**Scientist:** The target is odorant-binding protein 39 from Bradysia: MMKLICLILIVLTVERSYGLEDIEKILADCKTSEKVPDVEIMNFKNKVMSETKEAKCLTTCIMEKVELIKGNQINANGMMQLAKSMPNSNEKMLQSATEAVDECKPIKEADRCEYGFKVSKCLMDAAAKRQLSSIFA

The starting minibinder, 94 residues long, is: MIELVAKEFRKILKESTAFTKDQRYLFFMLIDLILADDDEEQNKVVLLIAVMIARRHLERVAAETGSEEDRENAEYHIKKAKKLEKILEEEISN

Where do they meet?

**Colleague:** Binder helices 2 and 3 lie against a largely hydrophobic target helix carrying C6, L7, I10 and V14, flanked by charged K3 and E15. Helices 3 and 4 also reach the target's M124 to F136 stretch, and helix 3 its P87 loop. All structures and binding effects here come from computed models, not measurements.

**Scientist:** Round 1 is I53L. The isoleucine rests on target I10, V14 and P87. What happens?

**Colleague:** Predicted binding is about unchanged, so I53 stays. Leucine keeps P87 and trades I10 and V14 for target V11, apparently an even hydrophobic exchange.

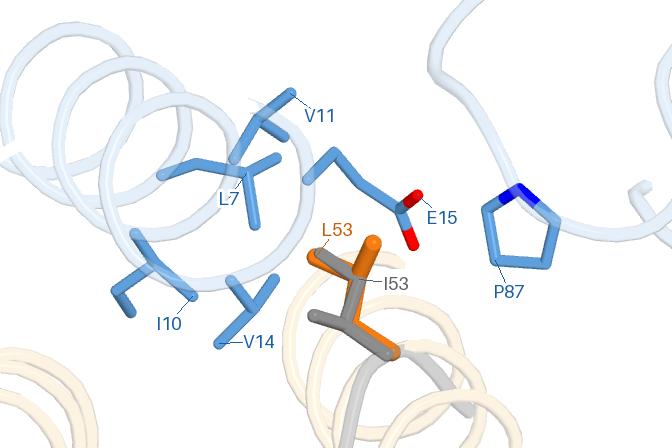
I53L near target I10, V11, V14 and P87, with the old side chain gray, the new orange and target residues blue. In every panel, a dashed line is a polar contact in that particular model; the text follows the consensus of the predictions, so the two can differ.

**Scientist:** Round 2 combines L33K, V45D, R56A and H57Q. On the target, L33 touches M2, K3, C6 and K47; V45 touches A128 and Q131; R56 meets P87 and M86's backbone; H57 meets V14.

**Colleague:** It ties in silico and is set aside. K33 hydrogen-bonds to the backbone around target F44, while A56 loses the M86 bond and Q57 only grazes V14. Gains may offset losses.

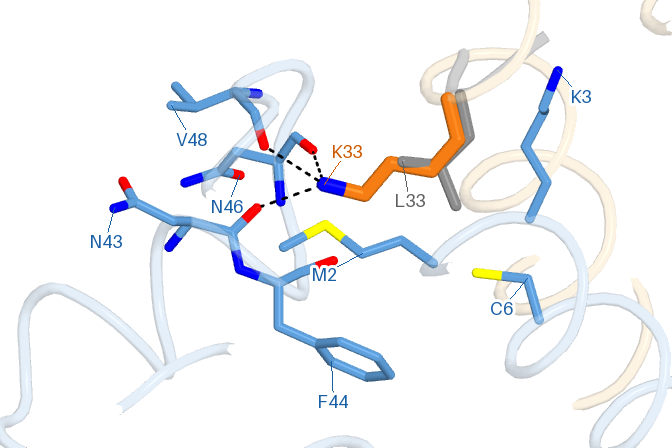
L33K near target M2, N43, F44, N46 and V48.

**Scientist:** What about D22E and Y25F in round 3? D22 hydrogen-bonds to target L20's backbone, and Y25 brushes target L20 and K45.

**Colleague:** They are computed to be neutral and aren't kept. E22 touches L20 without the bond, and F25 still skims K45, suggesting that neither that bond nor the tyrosine hydroxyl contributes much.

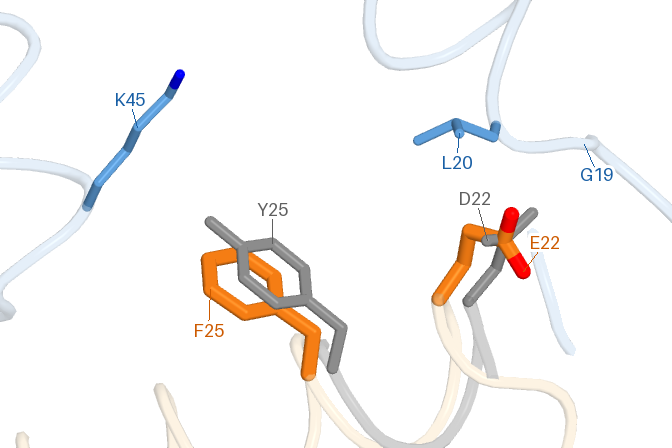
D22E and Y25F beside target G19, L20 and K45.

**Scientist:** Round 4 pairs D22S, at that L20 contact, with N43E, where the binder's asparagine hydrogen-bonds to target K3.

**Colleague:** This is expected to be a weaker binder. Both hydrogen bonds vanish, and E43 finds no lasting partner despite K3's opposite charge. Either loss could be responsible.

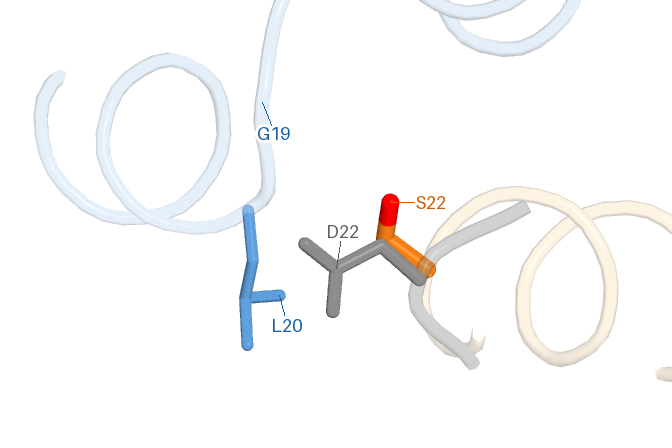
D22S beside target G19 and L20.

**Scientist:** Round 5 revisits those positions with D22E and N43Q, adding L30F and S93Y. L30 sits against target K3, C6 and I10, and S93 against target F136.

**Colleague:** It underperforms badly in silico, with no reliable placement on the target. Phenylalanine may be too bulky at position 30, though four edits blur the cause.

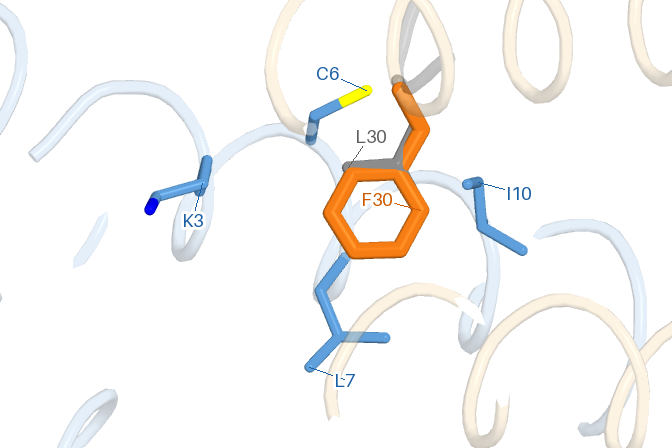
L30F among target K3, C6, L7 and I10.

**Scientist:** Round 6 has L30F with F27D. F27 covers target I10 and V14.

**Colleague:** The pair is computed to be highly unfavorable, and the binding mode is uncertain. A charge facing hydrophobic residues, crowding at position 30, or both could explain it.

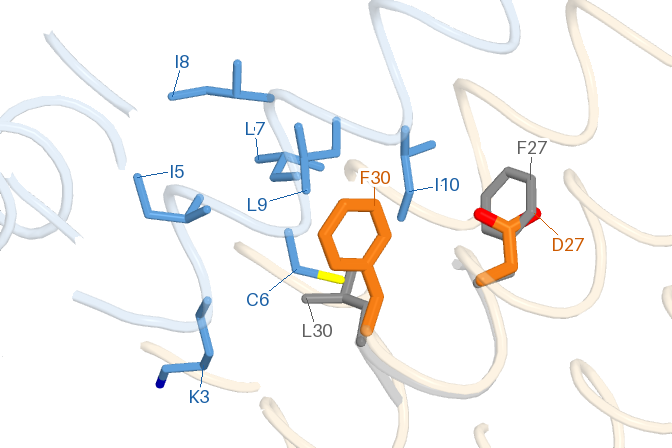
L30F and F27D laid onto the earlier design's pose, near target C6, L7 and I10.

**Scientist:** Round 7 brings D22L, F28E, Q42E and E89K. D22 meets target L20, F28 has no regular partner, Q42 hydrogen-bonds to target K3 and D125, and E89 touches target I135.

**Colleague:** It outperforms the start in silico and becomes the running best. L22 spreads over target T13, G19 and L20, and E42 forms a salt bridge with K3, although near negative D125. E28 and K89 make no persistent contact. The packing and bridge plausibly help, but neither is isolated here.

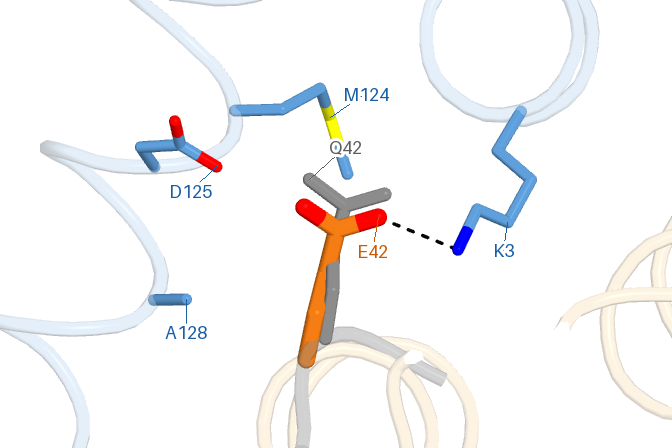
Q42E near target K3, M124 and D125.

**Scientist:** Round 8 makes L22E alone, at that T13, G19 and L20 patch.

**Colleague:** Weaker binding is expected, so L22 stays. Glutamate retains only L20, which suggests that leucine's broader nonpolar contact matters.

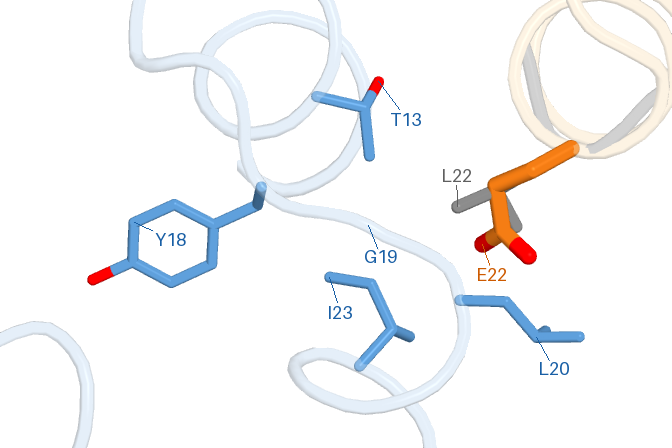
L22E beside target T13, G19 and L20.

**Scientist:** How do L26P and L30Q fare in round 9? L26 touches target L9, I10 and T13, one helical turn from L30 on K3, C6 and I10.

**Colleague:** They are computed to be unfavorable. P26 loses T13, and Q30 gives up I10 while bonding to K3's backbone. Packing shrinks, and proline may also strain helix 2.

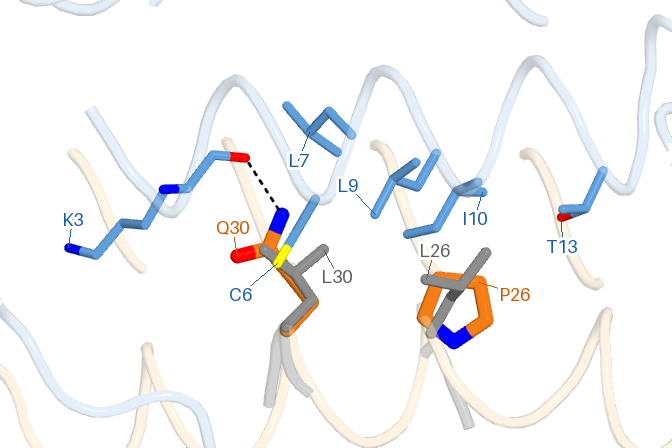
L26P and L30Q along target K3, C6, I10 and T13.

**Scientist:** Round 10 puts L26K at the same site, with L48E, I49L and R60A. L48 grazes target I135, I49 touches target L7, and R60 bonds to target E15 and V14's backbone.

**Colleague:** A much weaker binder is expected. No dependable complex emerges, so I can only suspect the charges beside hydrophobic surfaces and the removed E15 salt bridge.

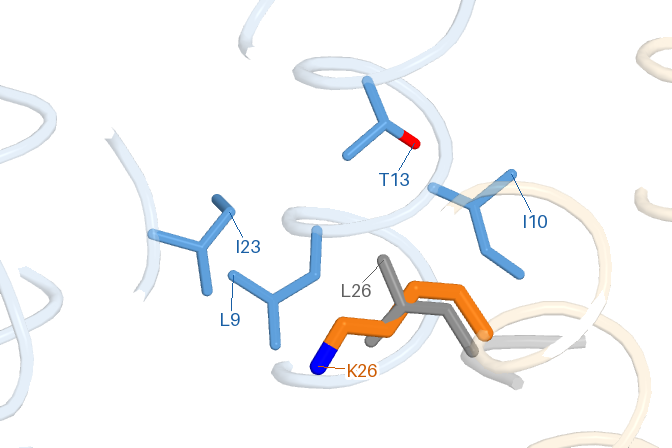
L26K near target L9, I10, T13 and I23.

**Scientist:** Round 11 is L33A. That leucine currently contacts target M2, K3 and M49.

**Colleague:** It is computed to be favorable and is carried forward. Alanine hardly reaches K3, while binder V46 gains target M124 and binder S93 loses F136. A smaller side chain may let the helices settle differently, though the contacts don't establish why it helps.

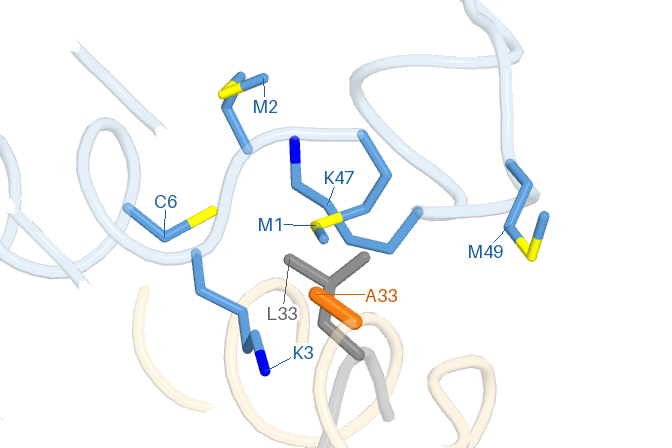
L33A near target M2, K3 and M49.

**Scientist:** Round 12 pairs Y25H and L26H. Y25 just reaches target K45, and L26 lies on target L9, I10 and T13.

**Colleague:** This is expected to be a stronger binder, making it the running best. H25 hydrogen-bonds to K45's backbone. H26 keeps leucine's contacts, adds target I23 and hydrogen-bonds to T13. Histidine seems to supply polar bonds while preserving packing, but the two edits can't be separated.

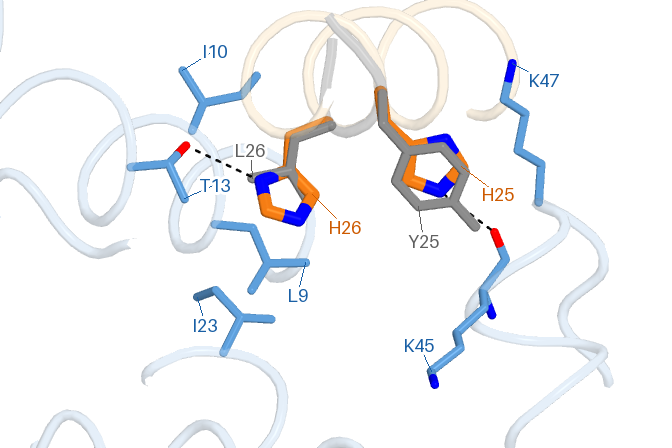
Y25H and L26H near target I10, T13, I23 and K45.

**Scientist:** And I49V in round 13? The isoleucine now touches target Q131.

**Colleague:** There is little computed difference, and I49 stays. Valine also reaches Q131, so the extra carbon looks dispensable.

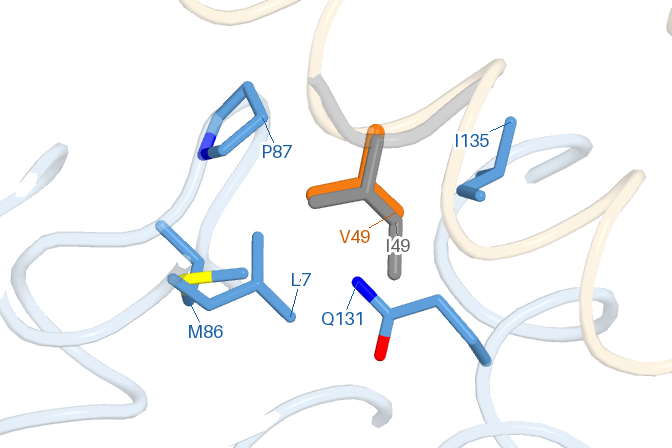
I49V near target L7, P87 and Q131.

**Scientist:** Round 14 combines H25W, E28D, L30E and M52I. On the target, H25 bonds to K45, E28 skims K47, L30 nestles among K3, C6, L7 and I10, and M52 touches P87.

**Colleague:** In silico, it underperforms by a wide margin. The replacements keep those partners, but binder H26 loses target T13, and binder R56 loses a bond to target S85's backbone. A carboxylate in position 30's hydrophobic surroundings is a likely cost.

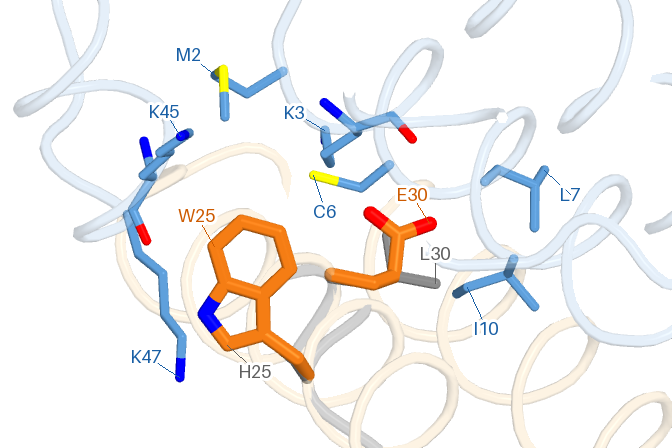
L30E and H25W near target C6, L7, I10 and K45.

**Scientist:** Round 15 makes I34V, I53K, R56L and K89I. On the target, I34 grazes K3; I53 covers I10, V14 and P87; R56 bonds to E15, S85 and M86; K89 now touches F136.

**Colleague:** The set is computed to be very unfavorable, leaving no trustworthy arrangement. Burying lysine at position 53 or removing R56's polar bonds could each hurt.

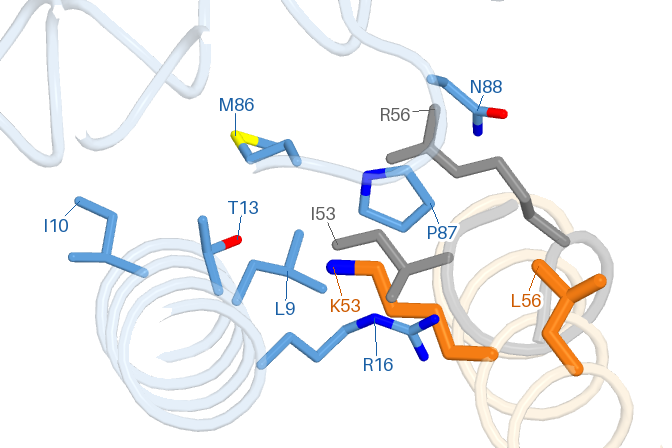
I53K and R56L with target I10, M86 and P87.

**Scientist:** Round 16 is Q23E with F27L. Q23 touches target T13 and V14 and bonds to T13's backbone, while F27 spans target I10 and V14.

**Colleague:** Far weaker binding is expected. E23 keeps its packing but cannot donate that hydrogen bond, and the smaller L27 misses V14. Both losses may contribute.

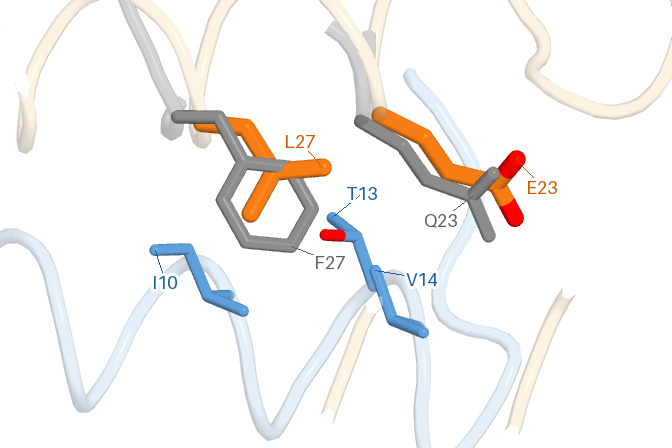
Q23E and F27L against target I10, T13 and V14.

**Scientist:** What does D39P do in round 17? This binder loop aspartate sits near target D125, a like charge.

**Colleague:** It underperforms sharply in silico. Proline has no stable partner, and farther away binder L22 loses target G19 and L20, while H25 loses its K45 bond. Proline may reshape the loop and shift helix 2, outweighing any relief from repulsion.

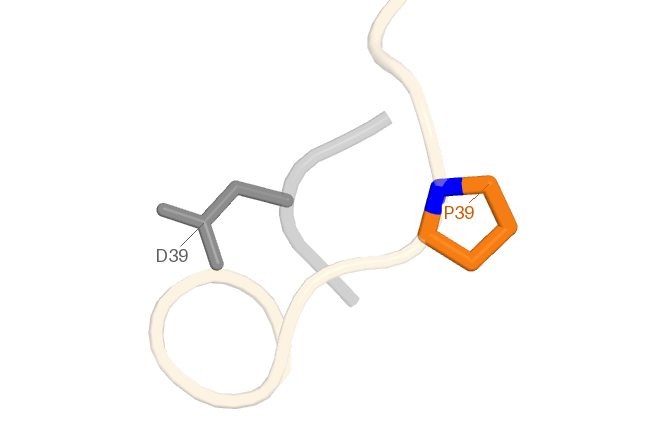
D39P, with the old binder laid onto the new pose and no target residue close enough to draw.

**Scientist:** Round 18 pairs M52E and I92F. M52 rests on target P87, and I92 on target L132 and F136.

**Colleague:** The pair is computed to be unfavorable. F92 adds target I135, but E52 only brushes target P87 and N88. Losing methionine's nonpolar contact may outweigh the added packing.

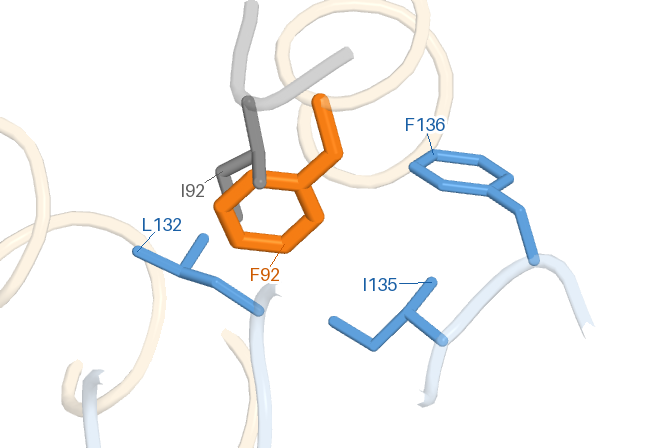
I92F against target L132, I135 and F136.

**Scientist:** Round 19 is D37E. This loop aspartate lies against target K3 and forms a salt bridge with it.

**Colleague:** Predicted binding stays level, and D37 remains. Glutamate loses the packing but preserves the bridge, so charge probably matters more than length.

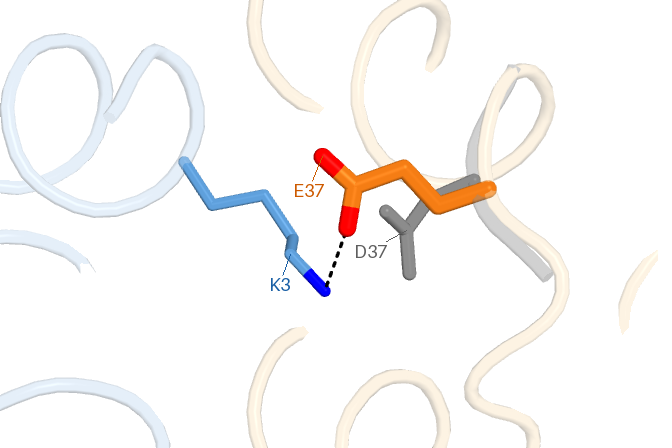
D37E beside target K3.

**Scientist:** Which design is best overall?

**Colleague:** The one from round 12, carrying D22L, Y25H, L26H, F28E, L33A, Q42E and E89K. Its modelled interface is confident, and it is expected to be a much stronger binder than the start: MIELVAKEFRKILKESTAFTKLQRHHFEMLIDAILADDDEEENKVVLLIAVMIARRHLERVAAETGSEEDRENAEYHIKKAKKLEKILKEEISN

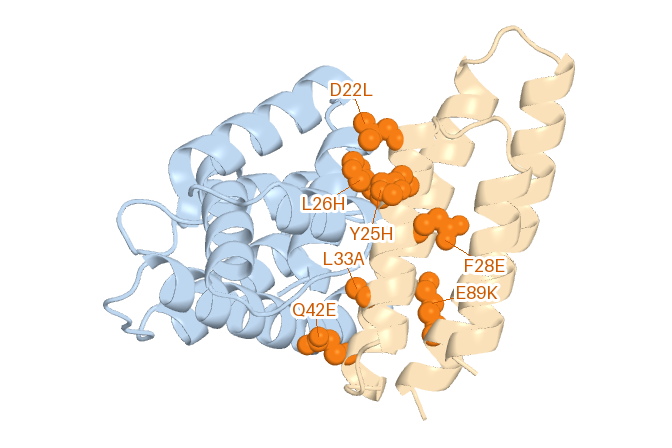
The final complex, with the target pale blue, the binder pale orange and side chains that differ from the start as orange spheres.

**Scientist:** So what does this target want from a binder?

**Colleague:** The predictions favor hydrophobic binder residues along the target's C6 to L20 stretch, namely L22, F27, L30 and isoleucine or leucine at 53, with M52 on target P87 and a small alanine at 33. Around these, they favor hydrogen bonds from binder Q23, H25 and H26, acids at 37 and 42 facing target K3, and arginines at 56 and 60 facing target E15.

They disfavor glutamate in place of L22 and proline at 39, both shown by single edits. Less certainly, because the edits come in groups, they disfavor bulky or polar replacements at 30, proline or lysine at 26, charges at 27, 52 or 53, and giving up the hydrogen bonds of binder Q23 and N43.